Researcher: The target is acyl carrier protein from Paenibacillus: MSEQLKSQLHTLVGEIIEVDDFASDAHLSEELSIDSMMLIEIVARIEQRYQVKVAEELLPQMTSVDAIYSVVSGLLSGESEAAAGASE

The starting minibinder is: NESDEELRRRKEFAKGAVRFFLKEQYEKLVKEGYDPEKVKKVLEEREEDIYEELEEAFKEAEGLPEEERRNELVLALRRILSKYKKIIEEALQ

Modelled complex:
């Protein structure tokens, strides 16, 4: 699951920035020149493919494929951010 | 209701995306050598126009099925930002 997810996200990002050969920890804006419109497209495809909702406050955190993976993993877990305790 | 909450969420995302875009444009243009105060003024003048076009796009999308609404809003956001990127660059030339 997690290995497949990171690989899928790497491919998804690479398709949008039109680069296939980049490290998963490469900084998208500083090293790969990604702009806000590309990041918006990345988010839109993530929301569609994984059926998650990405809040705008997460945009500054999505700085690499590794960072995007962390964000998406958290969203797919669903409740870790919202719940301080066990489910009711 | 749930449809209204989803629309609010997408509006908040779009507004955040606009702020992210404007910050990106400011940093890029200043780095290219444009006067920071002139860049700031041009960006501030366009910000309200961008929000106005987004609000119109959201109103037009309200009548669409939710799935189509998401796609339409994403396309509208990208189109608006691309349009204003050009307008901002031309205003500084």
């Amino acid at each position: 699951m997690s290995e497949q997810l990171k690989s899928q996200l790497h491919t998804l990002v690479g398709e949008i920035i039109e680069v296939d050969d980049f490290a998963s920890d490469a900084h998208l804006s500083e090293e790969l020149s990604i702009d806000s419109m590309m990041l918006i497209e990345i988010v839109a495809r993530i929301e569609q493919r994984y059926q998650v909702k990405v809040a705008e406050e997460l945009l500054p955190q999505m700085t690499s494929v590794d960072a995007i993976y962390s964000v998406v993993s958290g969203l797919l877990s669903g409740e870790s951010e919202a719940a301080a305790g066990a489910s009711e | 209701n749930e449809s209204d909450e989803e629309l609010r969420r997408r509006k908040e995302f779009a507004k955040g995306a606009v702020r992210f875009f404007l910050k990106e444009q400011y940093e890029k243009l200043v780095k290219e050598g444009y006067d920071p105060e002139k860049v700031k003024k041009v960006l501030e003048e366009r910000e309200e126009d961008i929000y106005e076009e987004l609000e119109e796009a959201f109103k037009e999308a309200e009548g669409l099925p939710e799935e189509e609404r998401r796609n339409e809003l994403v396309l509208a956001l990208r189109r608006i930002l691309s349009k204003y990127k050009k307008i901002i660059e031309e205003a500084l030339q």

Modeller: All structures and binding effects here are computed predictions, not measurements.

Researcher: Binder Phe13 rests against target Val43, Ala55, Glu56 and Leu59. Is Phe13→Leu better, worse or equivalent?

Modeller: Far worse, by prediction. No reliable pose emerges, suggesting that this starting arrangement depends on the broad aromatic ring.

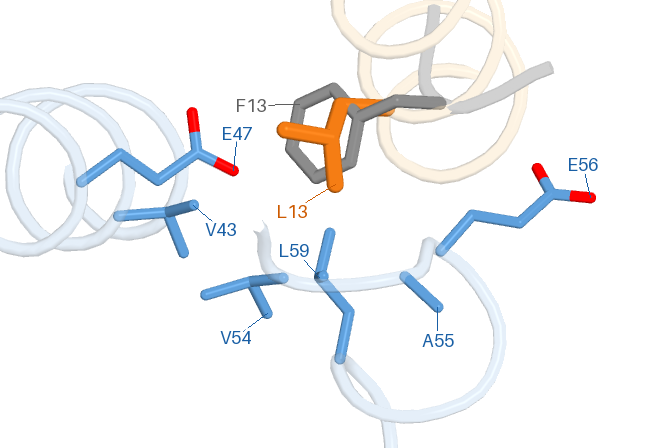
Phe13→Leu near Val43, Ala55, Glu56 and Leu59, with the old side chain gray, the new orange and target residues blue. Only one of the repeated predictions is pictured each time, with dashes for its possible hydrogen bonds; the discussion ignores those that don't recur across predictions.

Researcher: Binder Arg10 grazes target Glu47, and Ala17 touches target Ile40. True or false: Arg10→Gln/Ala17→Val costs binding.

Modeller: True, predicted binding falls. Val17 still meets target Ile40, Gln10 has no stable partner, and packing against target Lys53 and Glu56 is lost elsewhere. Either replacement could be responsible.

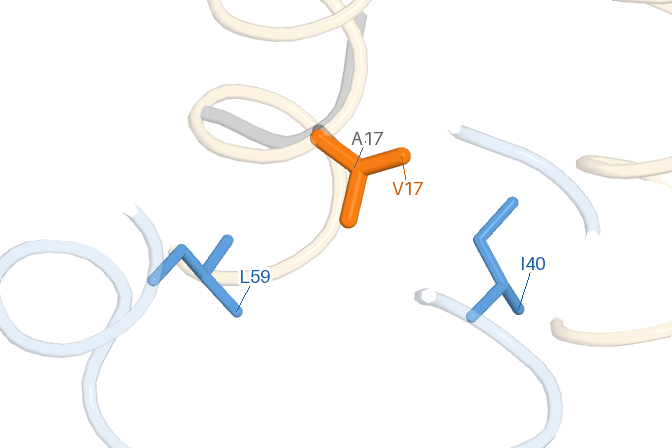
Ala17→Val near target Ile40 and Leu59.

Researcher: Binder Arg70 brushes target Glu47 and Gln48. What does Arg70→Lys do?

Modeller: Predicted binding holds steady. Lysine makes no lasting contact, but there was probably little to lose. The starting design remains our template.

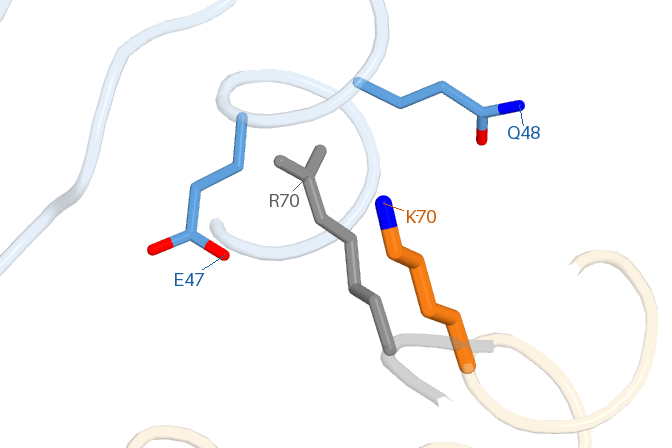
Arg70→Lys near target Glu47 and Gln48.

Researcher: Binder Arg9 lies against the target's similarly charged Lys53, and Ala17 against its Ile40. Does Arg9→Met/Ala17→Leu attach better?

Modeller: No, it is predicted to attach far less well. Without a dependable pose, contacts cannot show which replacement matters.

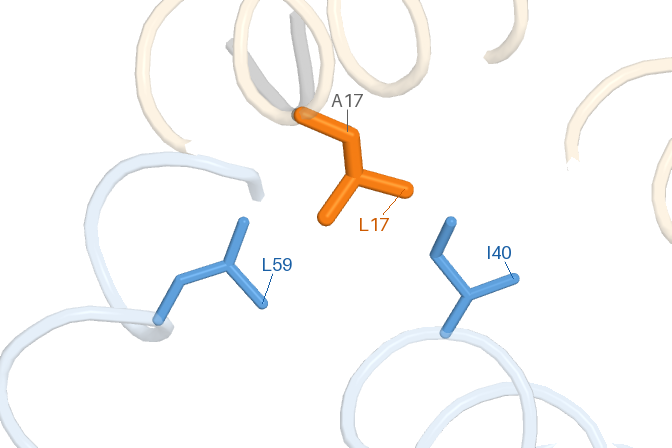
Ala17→Leu near target Ile40 and Leu59.

Researcher: Which way does affinity move with Ala17→Lys, at that same contact with target Ile40?

Modeller: Upward, in the prediction. Lys17 lies along target Ile40 and Ala44 and forms a salt bridge with target Glu47. Its hydrocarbon stem and charged tip probably suit this hydrophobic patch with an acidic edge. The pose shifts, moving binder Phe13 from target Val43 and Glu56 to Lys53 and Val54, and bringing binder Arg19 against target Glu56. This mutant becomes the template.

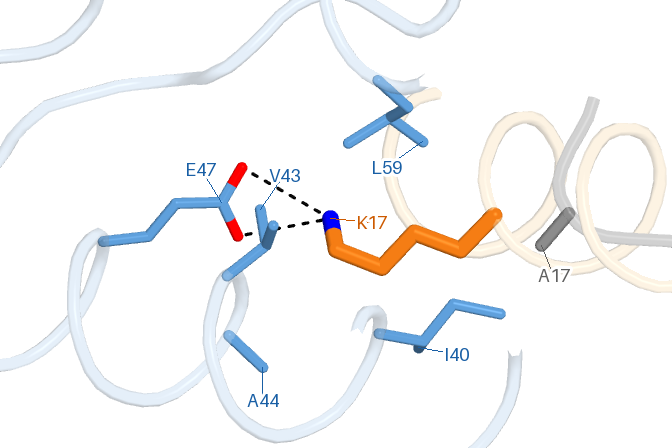
Ala17→Lys near target Ile40, Ala44 and Glu47.

Researcher: Binder Glu52 has no steady target contact, while Arg78 pairs with target Glu41 near positive Arg45. How does Glu52→Ala/Arg78→Leu compare?

Modeller: It is a better predicted binder and becomes the template. Leu78 rests against target Glu41, though binder Leu77 leaves target Ile40. Relief of charge repulsion may outweigh the lost salt bridge, but neither replacement is tested alone.

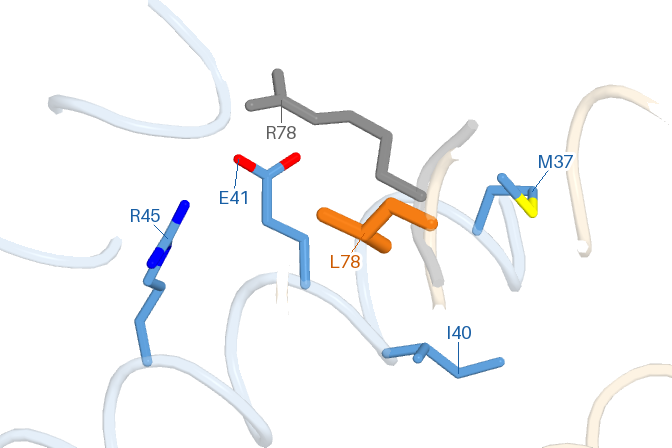
Arg78→Leu near target Glu41 and Arg45.

Researcher: Binder Arg9 now only skims target Lys53. True or false: Arg9→Glu costs binding.

Modeller: False, modelled binding is retained. Glu9 gains a salt bridge with target Lys53, perhaps offset by binder Lys17 leaving target Ala44. The template keeps arginine.

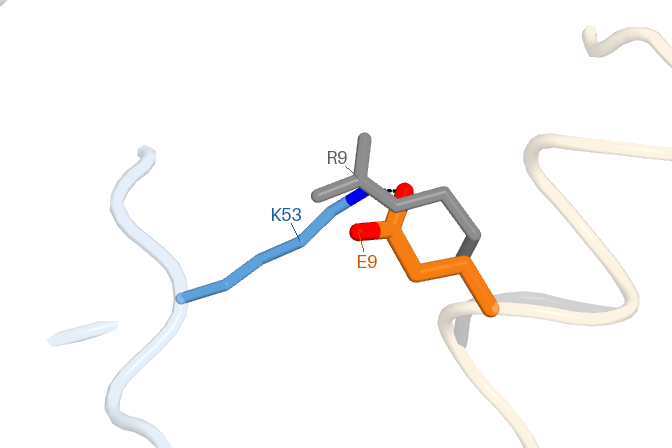
Arg9→Glu near target Lys53.

Researcher: Binder Phe20 nestles among target Leu39, Ile40, Leu59 and Pro60. Leu75 and Lys85 graze target Arg45 and Met37, respectively. What does Phe20→Met/Leu75→Tyr/Lys85→Leu do?

Modeller: It greatly weakens predicted binding, leaving no credible pose. Removing the ring from that hydrophobic cluster is a plausible cause, though the other replacements may contribute.

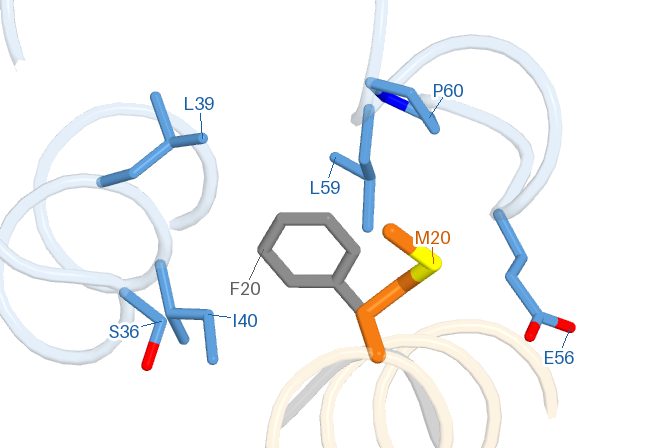
Phe20→Met overlaid on the template's pose, near target Leu39, Ile40, Leu59 and Pro60.

Researcher: Binder Phe21 contacts target Met37 and Ile40. Does Phe21→Leu attach better?

Modeller: No, predicted attachment is much poorer. Leucine keeps both partners and adds target Ser36, so the contacts don't explain it. An aromatic face may matter here.

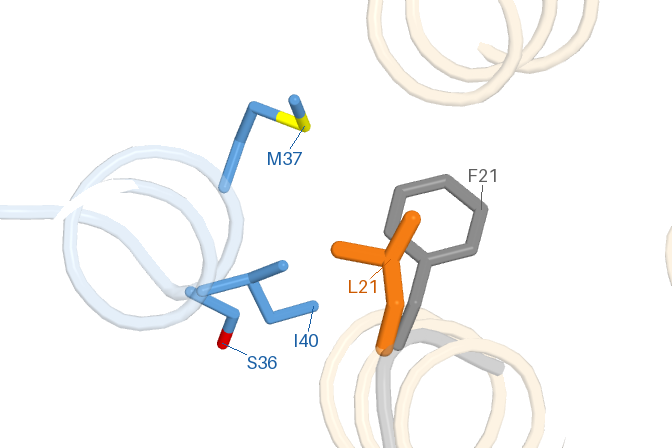
Phe21→Leu near target Ser36, Met37 and Ile40.

Researcher: Binder Phe13 covers target Lys53, Val54 and Ala55, and Val74 meets target Ala44 and Arg45. Where does affinity go with Phe13→Tyr/Val74→Ala?

Modeller: Sharply downward, as modelled. The pose shifts: Tyr13 loses target Val54, Ala74 has no steady partner, and Lys17 leaves target Ile40 and Ala44. Reduced packing probably explains it, whichever replacement is responsible.

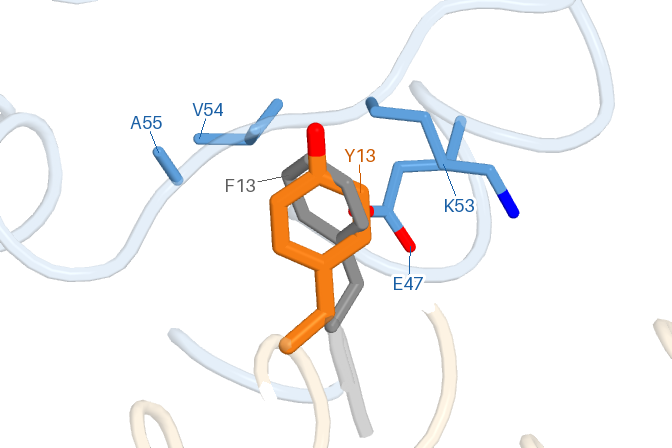
Phe13→Tyr near target Lys53, Val54 and Ala55.

Researcher: Binder Phe20 occupies its hydrophobic cluster, Glu67 brushes target Gln48, and Leu81 touches target Met37 and Ile40. Is Phe20→Tyr/Glu67→Gln/Leu81→Ile better, worse or equivalent?

Modeller: Far worse in predicted binding, with no trustworthy pose. Burying a hydroxyl or changing the branching at position 81 might disrupt packing, but the effects cannot be separated.

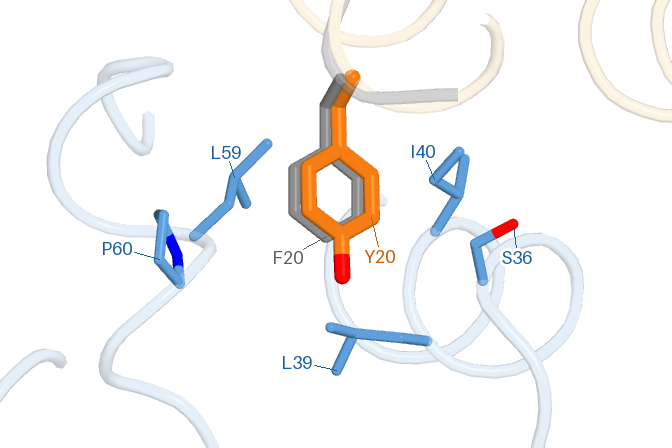
Phe20→Tyr overlaid on the template's pose, near target Leu39, Ile40, Leu59 and Pro60.

Researcher: True or false: Val74→Gln, at the binder's contact with target Ala44 and Arg45, costs binding.

Modeller: True, computed binding drops. Gln74 hydrogen-bonds to the backbone of target Ala44, but binder Lys17 loses contact with that alanine. Despite contacts gained elsewhere, compact, nonpolar valine seems to fit better.

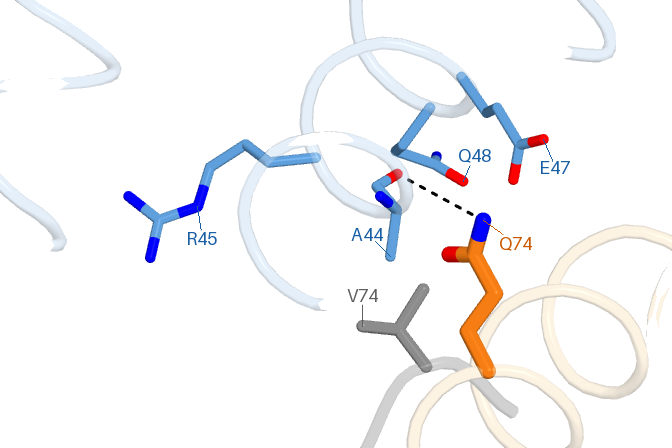
Val74→Gln near target Ala44 and Arg45.

Researcher: Binder Arg19 forms a salt bridge with target Glu56. What does Arg19→Phe do?

Modeller: It severely weakens predicted binding, and the pose becomes uncertain. A neutral ring cannot pair with the carboxylate, which suggests that the bridge matters.

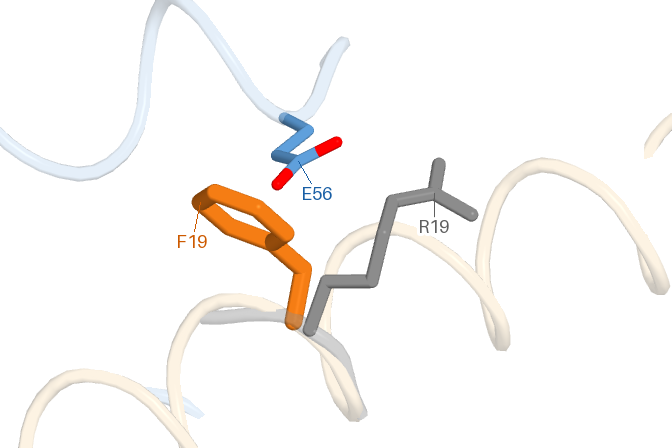
Arg19→Phe overlaid on the template's pose, near target Glu56.

Researcher: Binder Arg9 skims target Lys53, while Lys23 has no regular partner. Does Arg9→Phe/Lys23→Asn attach better?

Modeller: No, it is expected to attach less well. Neither new residue steadily touches the target, so the contacts offer little explanation.

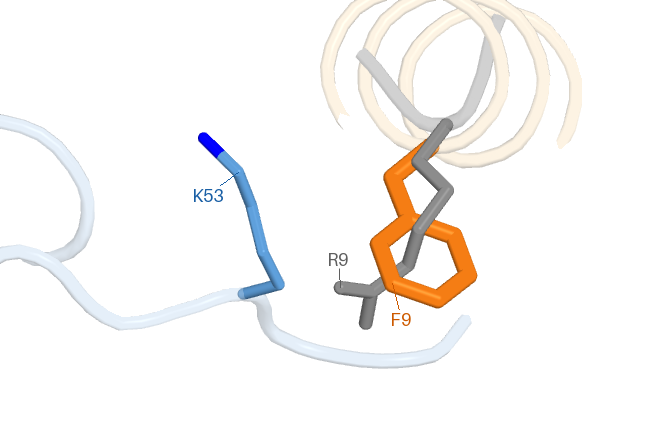
Arg9→Phe near target Lys53.

Researcher: Binder Arg9 grazes target Lys53, Glu24 rests on target Ser36, and Arg70 brushes target Gln48 and Gln51. Which way does affinity move with Arg9→Glu/Glu24→Asp/Arg70→Gln?

Modeller: Upward, by prediction, making this the template. Glu9 forms a salt bridge with target Lys53, Asp24 hydrogen-bonds to target Ser36, and Gln70 meets target Gln48 and hydrogen-bonds to Gln51. Since Arg9→Glu alone changes little, the gain probably needs at least one of the other replacements.

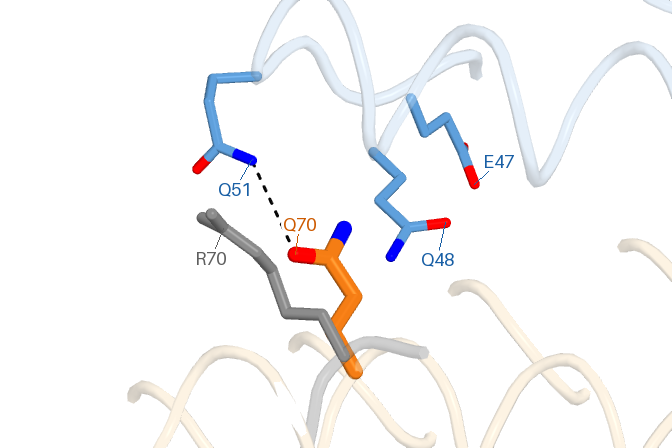
Arg70→Gln near target Gln48 and Gln51.

Researcher: Binder Phe21 touches target Met37, while the binder's own Glu27 and Glu47 lack stable target contacts. How does Phe21→Trp/Glu27→Ala/Glu47→Gln compare?

Modeller: Predicted binding is about equivalent, so the template stays. Trp21 reaches target Met37 and Ile40, while binder Leu81 loses that isoleucine. Another aromatic apparently serves here.

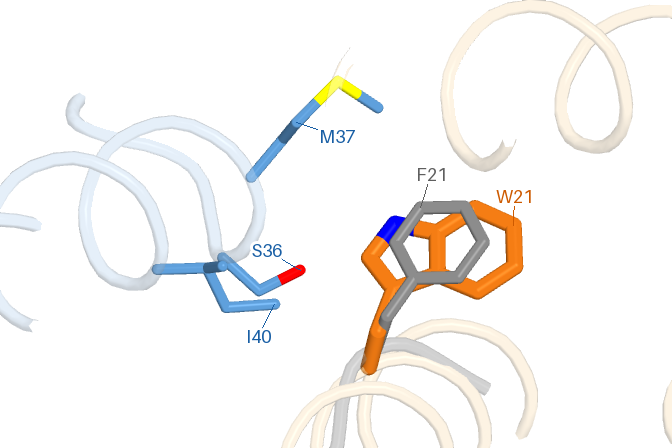
Phe21→Trp near target Ser36, Met37 and Ile40.

Researcher: Binder Phe13 covers target Lys53 through Ala55, Phe21 touches target Met37, and Lys85 grazes that methionine. True or false: Phe13→Leu/Phe21→Trp/Lys85→Arg costs binding.

Modeller: False, predicted binding is retained, and the template is unchanged. Leu13 keeps only target Lys53, Trp21 and Leu77 meet target Ile40, and Arg85 skims target Met37. The shifted pose, added polar contacts or accompanying replacements may explain why Leu13 is now tolerated.

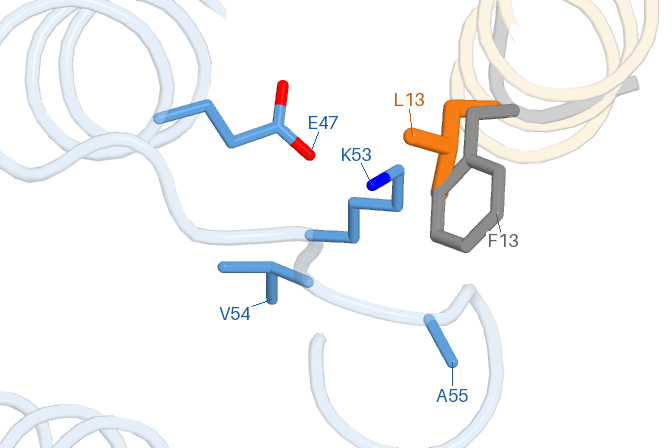
Phe13→Leu near target Lys53, Val54 and Ala55.

Researcher: Which design is best overall?

Modeller: The one carrying Arg9→Glu/Ala17→Lys/Glu24→Asp/Glu52→Ala/Arg70→Gln/Arg78→Leu. It has a confidently modelled interface and is predicted to bind far better than the start: NESDEELRERKEFAKGKVRFFLKDQYEKLVKEGYDPEKVKKVLEEREEDIYAELEEAFKEAEGLPEEERQNELVLALLRILSKYKKIIEEALQ

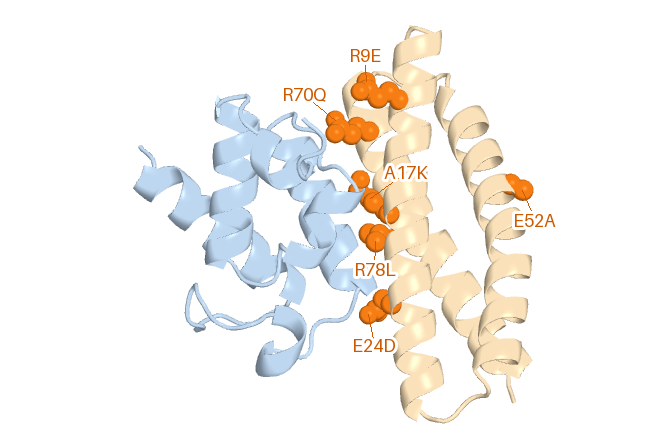
The final complex, with the target pale blue, the binder pale orange and side chains that differ from the start as orange spheres.

Researcher: What does this target want from a binder?

Modeller: The predictions favor a hydrophobic center on the binder's first and third helices. Phe20 covers target Leu39, Ile40, Leu59 and Pro60, an aromatic at 21 and Leu81 sit by target Met37, and compact Val74 meets target Ala44. Phe13 is the safer choice against target Lys53 through Ala55, although context matters.

Around that center, they favor complementary charges, most clearly Lys17 for target Glu47 and Arg19 for target Glu56. Binder Glu9, Asp24, Gln70 and Leu78 are supported only as parts of combinations.

They disfavor leucine at 21, glutamine at 74 and phenylalanine at 19. Replacing Phe20 also looks risky, though that evidence comes only from mutants with several replacements.